User: The target is a PH domain-containing protein from Mucilaginibacter: MHLYTFIMDYKGGTYISQAEAADEQEAMIRWIENLETSEIKGFSKSDKRKIIKLGFSDDDKAIQITGMQNVWYFNARTKKGFAGINIIKTDK

The starting design is a 68-residue minibinder: QEQIVARLRRSLVEALVNDPDLTLEEFEGQARDGIRSMKANFNLSEDAIRRMEEIAEDGAEEFVRLHQ

Modelled complex:
Amino acid sequence: MHLYTFIMDYKGGTYISQAEAADEQEAMIRWIENLETSEIKGFSKSDKRKIIKLGFSDDDKAIQITGMQNVWYFNARTKKGFAGINIIKTDK
Amino acid sequence: QEQIVARLRRSLVEALVNDPDLTLEEFEGQARDGIRSMKANFNLSEDAIRRMEEIAEDGAEEFVRLHQ
């Protein structure tokens, strides 16, 4: 199990959270399942449920940032906006 | 570069198909935010950026057609 840090840029705000998972793909699932939407303007519980229901297919897998180790990017969408998310493996 | 352009295209197609209540302004905002986000995270060629801008413009045109 590894610790992953998520940095979401969404509608002008920055939202940081963490999840433990075996790899970055599992971490994405843990991230959305545990996301606290009440503190994120324009990101509803309905948006969260839709992202969970859709899941992350092969075409939605995190993309490693060119020239970096342990840093990825993925995107998600709500009814109200586009979210860009970085994943960082934060090992002890 | 092709993977990033494809990610944007897919995101905007999903917006067109799955969010019928979306306004044109919201669609264009998502496109703009997506391009900005991807430019900030990847060293994209001018050609890739132009292609993403074309995808956004084509998407906005399709949005208008679908809502008339």
């Amino acid at each position: 199990m590894h610790l992953y840090t998520f940095i979401m840029d969404y509608k002008g705000g920055t939202y940081i959270s963490q999840a433990e998972a075996a790899d970055e793909q599992e971490a994405m699932i843990r991230w959305i399942e545990n996301l606290e939407t009440s503190e994120i303007k324009g990101f509803s519980k309905s948006d969260k449920r839709k992202i969970i229901k859709l899941g992350f297919s092969d075409d939605d897998k995190a993309i490693q940032i060119t020239g970096m180790q342990n840093v990825w990017y993925f995107n998600a969408r709500t009814k109200k906006g586009f979210a860009g998310i970085n994943i960082i493996k934060t090992d002890k | 570069q092709e993977q990033i352009v494809a990610r944007l295209r897919r995101s905007l197609v999903e917006a067109l198909v799955n969010d019928p209540d979306l306004t044109l302004e919201e669609f264009e905002g998502q496109a703009r935010d997506g391009i900005r986000s991807m430019k900030a995270n990847f060293n994209l060629s001018e050609d890739a950026i132009r292609r993403m801008e074309e995808i956004a413009e084509d998407g906005a045109e399709e949005f208008v057609r679908l809502h008339q």

How does it sit on the target?

Reply: Its first two helices lie across the target's strands and neighbouring loops. On helix 1, Arg7 and Arg10 meet the target's acidic loop at Asp59 and Asp60. Helix 2 and the following Phe42 cover the target's Ile63, Ile65, Tyr73 and Phe82, while the binder's Asp19, Asp21 and Glu26 pair with target Arg77, Lys79 and Lys80. All structures and binding effects here are computed predictions, not measurements. Each candidate mutates the baseline, meaning the best binder so far.

User: Indicate whether Q3E, A15S and M38A together raise, lower or preserve predicted binding.

Reply: They lower it sharply. Glu3 still touches target Ile63 and Ser15 hydrogen-bonds to target Arg77, but Ala38 loses methionine's packing against target Tyr73 and Phe82. Uncovering those rings may contribute.

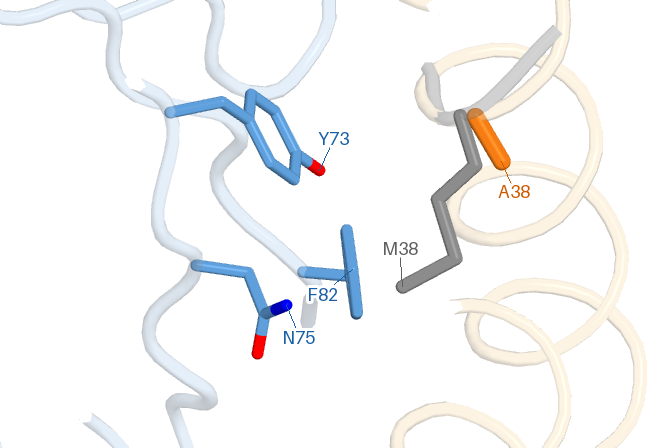
M38A beside target Tyr73 and Phe82, with the old side chain gray, the new one orange and target residues blue. Here and below, any dashes link polar atoms that lie close in one sampled model; the text counts only contacts that most of the models share.

User: Do A15Y, D19E and N41Q make the binder stickier?

Reply: No, it is predicted to be far less sticky. All three keep their partners, and Tyr15 and Glu19 also reach target Lys79. Nearby, binder Gln30 trades some contacts for others, but nothing clearly explains so large a drop.

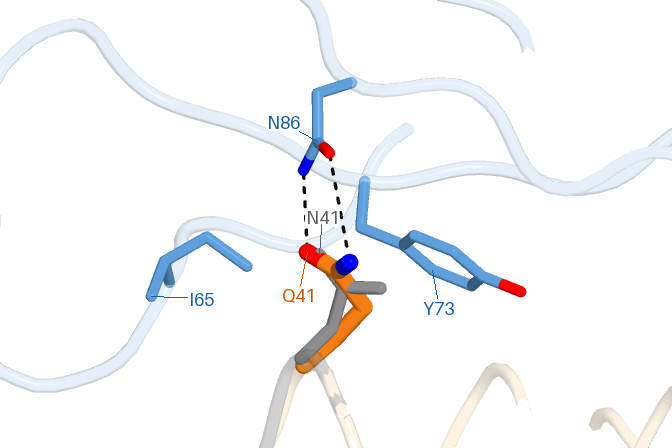
N41Q with target Ile65, Tyr73 and Asn86.

User: Do R7N and R36K weaken the interaction?

Reply: Yes, the modelled interaction weakens greatly. Arg7's hydrogen bonds to the backbone of target Asp59 and Lys61 give way to bonding with target Asn75, and Lys36 loses the salt bridge to target Asp9. Arginine's reach and broad hydrogen-bonding tip may matter beyond its charge.

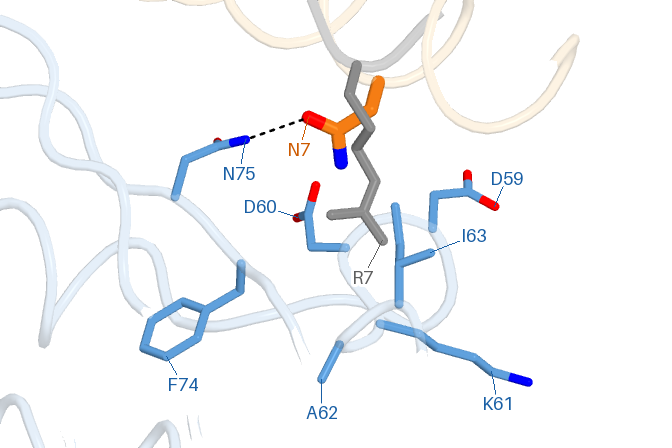
R7N with target Asp59, Lys61 and Asn75.

User: Say whether S11D, R36H and N41V raise binding.

Reply: They don't; predicted binding falls steeply. Asp11 brings a negative charge near target Asp60, His36 drops the bridge to target Asp9, and Val41 packs well but cannot hydrogen-bond to target Asn86. Any of these could be costly.

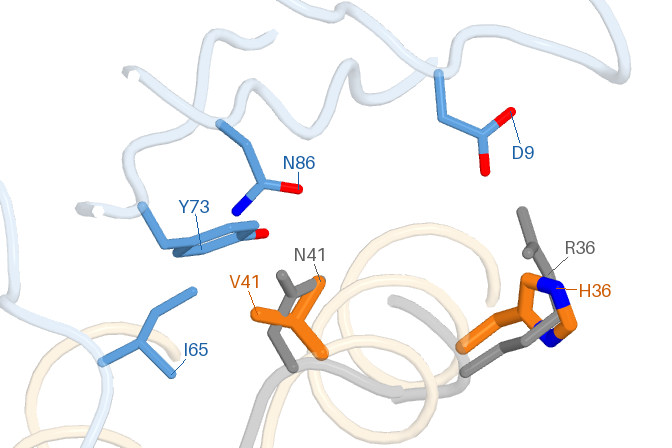
N41V and R36H with target Asp9, Tyr73 and Asn86.

User: Do S11G and E14Q raise, lower or preserve binding?

Reply: They lower predicted binding. Ser11 had little contact to lose. Gln14 removes a like charge near target Asp60, but the backbone hydrogen bond with target Arg77 goes too. Glycine may also loosen helix 1.

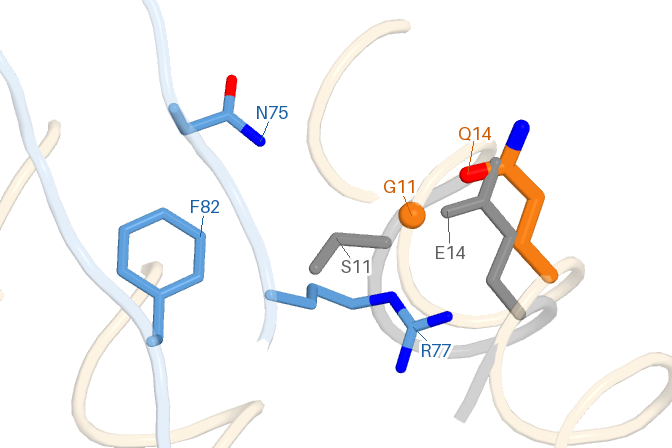
S11G and E14Q with target Asn75, Arg77 and Phe82.

User: Is the binder stickier with G34E, R36I and N41H?

Reply: No, far less sticky by prediction, and this candidate cannot be placed reliably, so its contacts are unknown. It replaces the partners of target Asp9 and Asn86, and glutamate might crowd the spot where Gly34 grazes target Phe82.

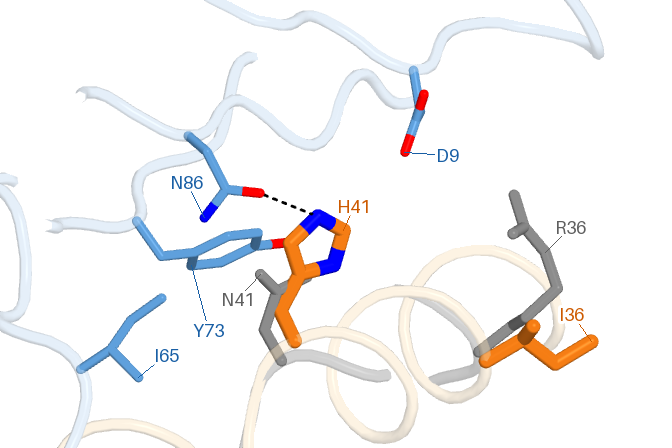
N41H and R36I with target Asp9, Tyr73 and Asn86.

User: Does pairing A15K with M38F weaken the interaction?

Reply: Yes, it is predicted to weaken considerably. Lys15 adds a hydrogen bond to the backbone of target Thr78, and Phe38 meets the same target rings as methionine. Elsewhere, binder Arg36 loses target Asp9. Perhaps the bulkier side chains shift the fit.

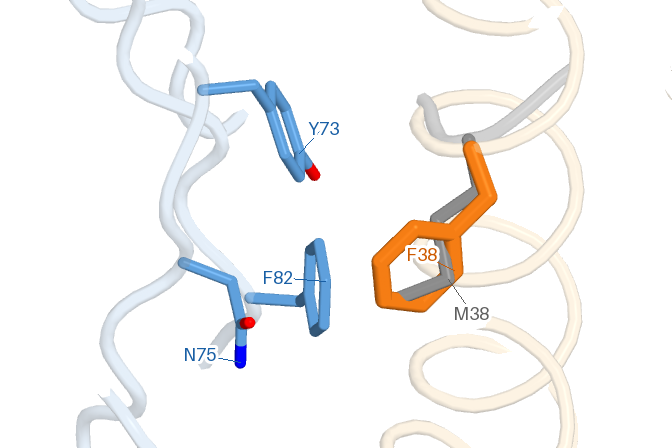
M38F with target Tyr73, Asn75 and Phe82.

User: Say whether A15D, G34F and A40S raise binding.

Reply: They don't; computed binding is much lower. Asp15 nearly loses alanine's contact with target Arg77, and position 40 stays off the interface. Phe34 reaches target Phe82 while binder Met38 loses it, suggesting that the new ring displaces existing packing.

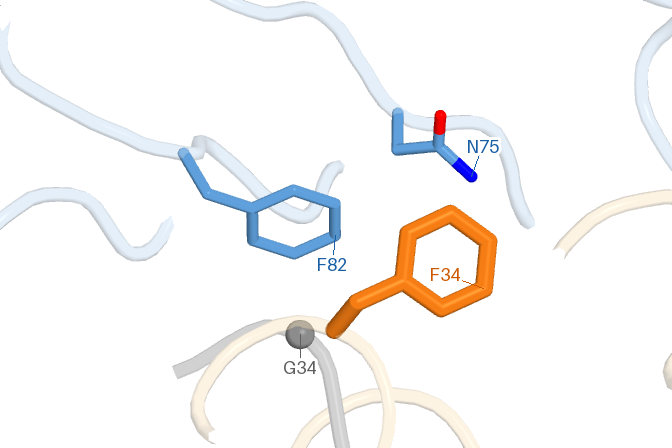
G34F with target Asn75 and Phe82.

User: Indicate whether Q3R, A15D and F42W raise, lower or preserve binding.

Reply: They lower predicted binding greatly, and no dependable bound arrangement emerges. The original residues touch target Ile63, Ile65, Tyr73 and Arg77, but without new contacts to compare, the cause stays open.

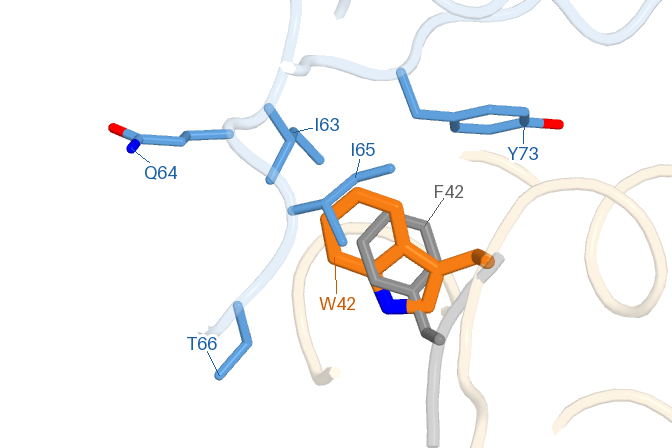
F42W with target Ile63, Ile65 and Tyr73.

User: Do A15S and E26D make the binder stickier?

Reply: No, it is expected to be less sticky. The shorter Asp26 keeps the salt bridge to target Lys80, while Ser15 only brushes target Arg77, where alanine packs. That lost packing is a possible cause.

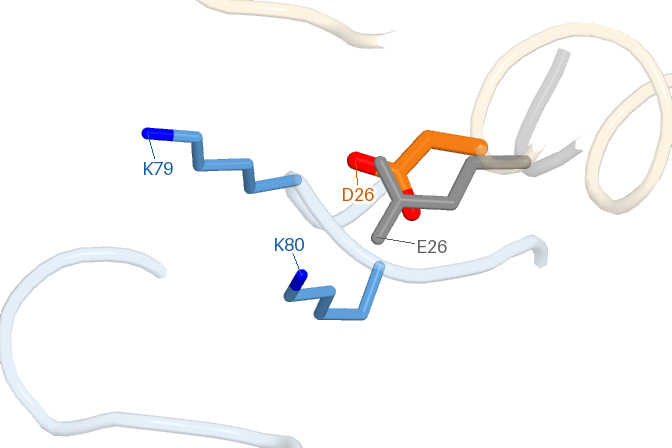
E26D with target Lys79 and Lys80.

User: Do R10E, Q30V and F42Y weaken the interaction?

Reply: Yes, they weaken the predicted interaction. Glu10 forfeits the salt bridges to target Asp59 and Asp60. Val30 retains target Gly81 but loses glutamine's hydrogen bonds and its packing against target Arg77, and Tyr42 lets go of target Ile65.

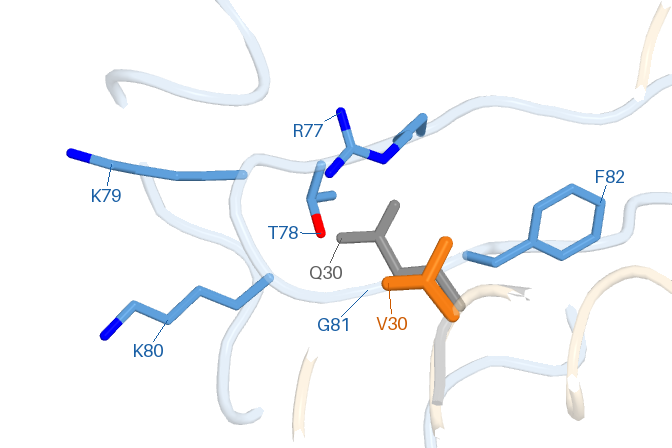
Q30V with target Arg77, Thr78, Lys79 and Gly81.

User: Say whether R7D, S11F and D19Y raise binding.

Reply: They don't; modelled binding drops. Phe11 gains packing against target Arg77 and Phe82, but Asp7 loses arginine's hold on the acidic loop, and Tyr19 swaps the salt bridge with target Arg77 for packing. The polar losses probably outweigh the gains.

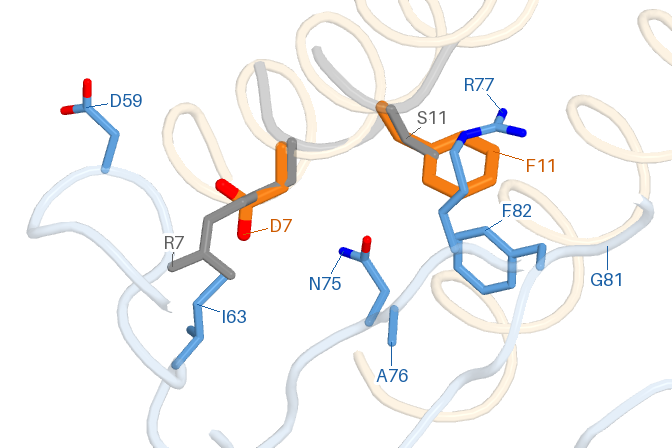
R7D and S11F with target Asp59, Arg77 and Phe82.

User: Do S11V and Q30I raise, lower or preserve binding?

Reply: They raise predicted binding, and this candidate becomes the baseline. Val11 rests on target Phe82, which serine hardly reached. Ile30 gives up glutamine's hydrogen bonds but lies against target Arg77, Lys80 and Gly81, while binder Leu22 and Glu26 also pack against that lysine. Arginine and lysine have long nonpolar stems, so hydrophobic packing plausibly suits this charged patch, though neither mutation can be credited alone.

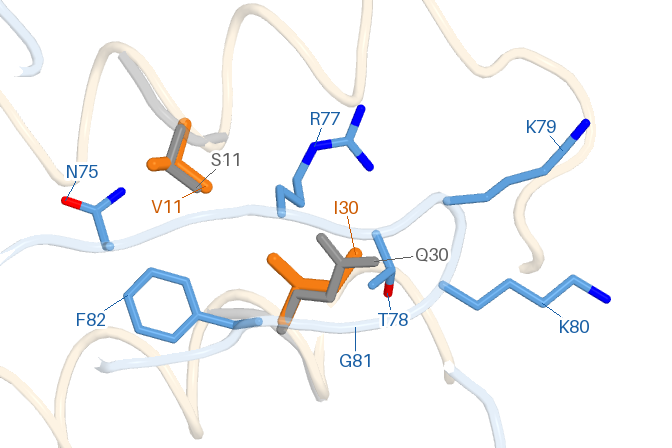
Q30I and S11V with target Arg77, Lys80, Gly81 and Phe82.

User: Do I4Y and A15M make this new baseline stickier?

Reply: No, less sticky in the prediction. Tyr4 improves on a glancing contact with target Ile63, and Met15 stays on target Arg77. However, binder Ile30, Asp33 and Met38 lose packing against target Arg77, Phe82 and Tyr73 respectively, so the added bulk may unsettle helix 2.

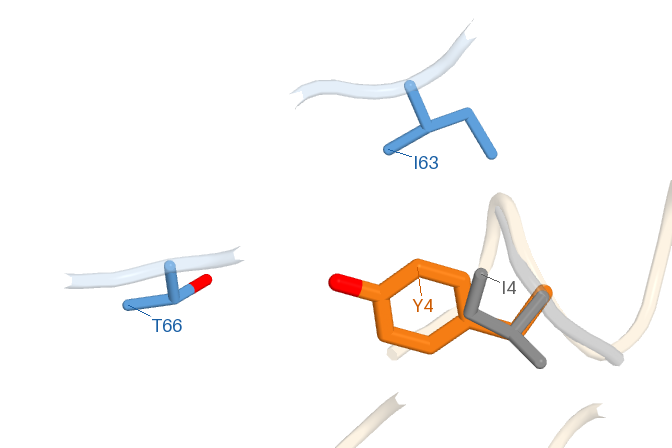
I4Y with target Ile63 and Thr66.

User: Do Q3I and F42W weaken the interaction?

Reply: No, the predicted interaction is essentially unaffected, and the baseline stays. Trp42 keeps phenylalanine's partners and adds target Gln64, while Ile3 largely withdraws from target Ile63. Tryptophan can apparently be accommodated in this setting.

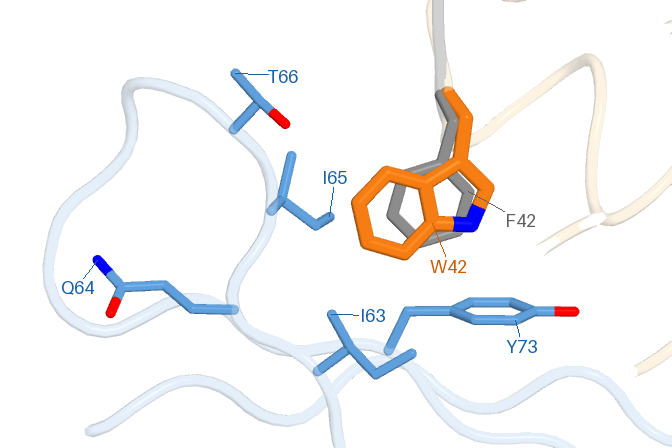
F42W with target Ile63, Gln64, Ile65 and Tyr73.

User: Say whether Q3E, E14R and E61R raise binding.

Reply: They do raise predicted binding, and all three enter the baseline. Glu14 made only faint contact, whereas Arg14 forms a salt bridge with target Asp60. Glu3 remains on target Ile63, and binder position 61 has no lasting contact before or after. Matching the acidic loop's charge is a likely reason, but no candidate isolates it.

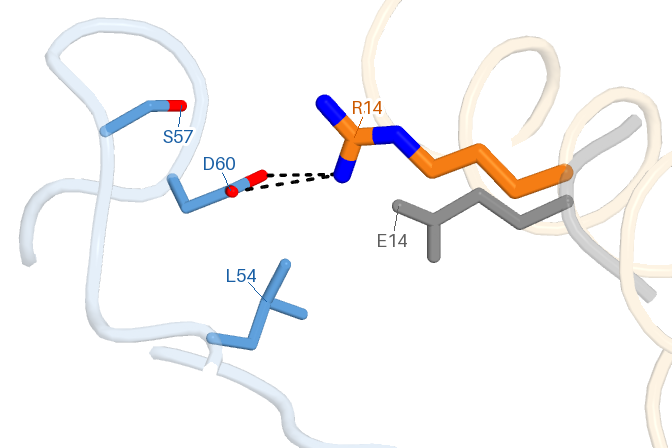
E14R with target Leu54, Ser57 and Asp60.

User: Indicate whether R7F, D19L and D33F raise, lower or preserve binding.

Reply: They lower computed binding severely, leaving the binder's placement too uncertain to read contacts. Phe7 cannot reproduce arginine's hydrogen bonds to the target loop, nor Leu19 the salt bridge to target Arg77, which may explain it. Whether position 33 still meets target Phe82 is unknown.

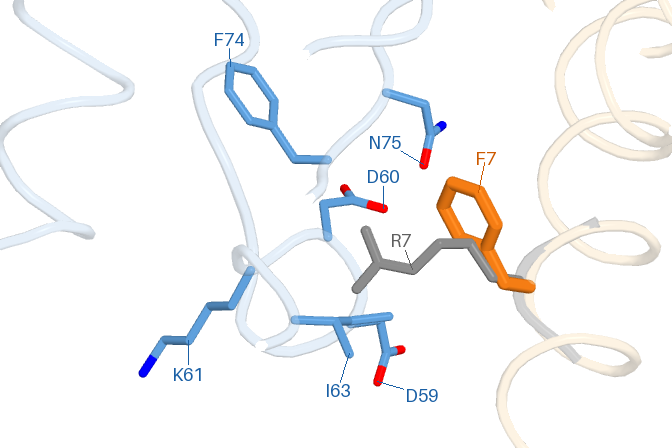
R7F laid onto the baseline's pose, with target Asp59, Asp60, Lys61 and Asn75.

User: Do L22W, M38L and N41Q make the binder stickier?

Reply: No, it is predicted to be much less sticky. Trp22 exchanges target Lys80 for Arg77 and Lys79, Leu38 keeps target Tyr73 and adds Phe82, and Gln41 retains asparagine's partners. Binder Arg7 loses target Asn75, but the contacts explain the size of the drop poorly.

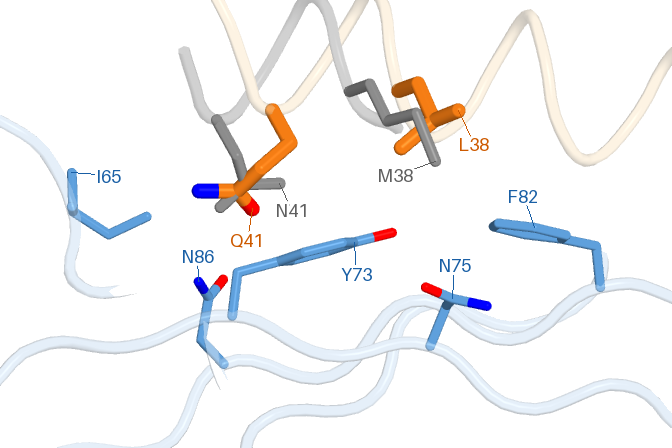
N41Q and M38L with target Tyr73, Phe82 and Asn86.

User: Which design comes out best overall?

Reply: The one carrying Q3E, S11V, E14R, Q30I and E61R, which has a confidently modelled interface and is predicted to bind far better than the start.

Its sequence is: QEEIVARLRRVLVRALVNDPDLTLEEFEGIARDGIRSMKANFNLSEDAIRRMEEIAEDGAREFVRLHQ

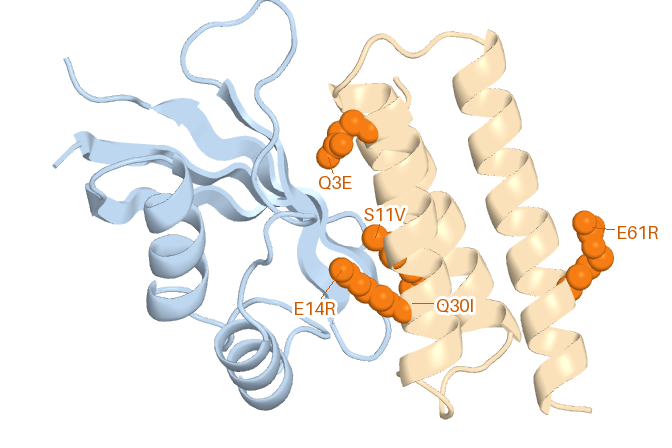
The whole final complex, with the target pale blue, the binder pale orange and side chains that differ from the start as orange spheres.

User: What does this target want from a binder?

Reply: Since the mutations come in groups, each preference is an inference. At the target's acidic loop, the predictions favor arginines at binder positions 7, 10 and 14, which supply hydrogen bonds to its backbone and a salt bridge to its Asp60. Around target Arg77, Lys80 and Phe82, they favor branched hydrophobic side chains, the binder's Val11 and Ile30, bordered by its Leu22 and its acidic Asp19 and Glu26.

They also favor keeping binder Ser37, Met38 and Asn41 against target Tyr73, an aromatic ring at binder position 42, and binder Arg36 opposite target Asp9. Every candidate that replaces the binder's Ala15, Gly34, Met38 or Asn41 has weaker predicted binding, even when the swap is conservative. The predictions argue against acids facing the acidic loop, trading salt bridges for hydrophobic bulk, and enlarging the small residues at binder positions 15 and 34.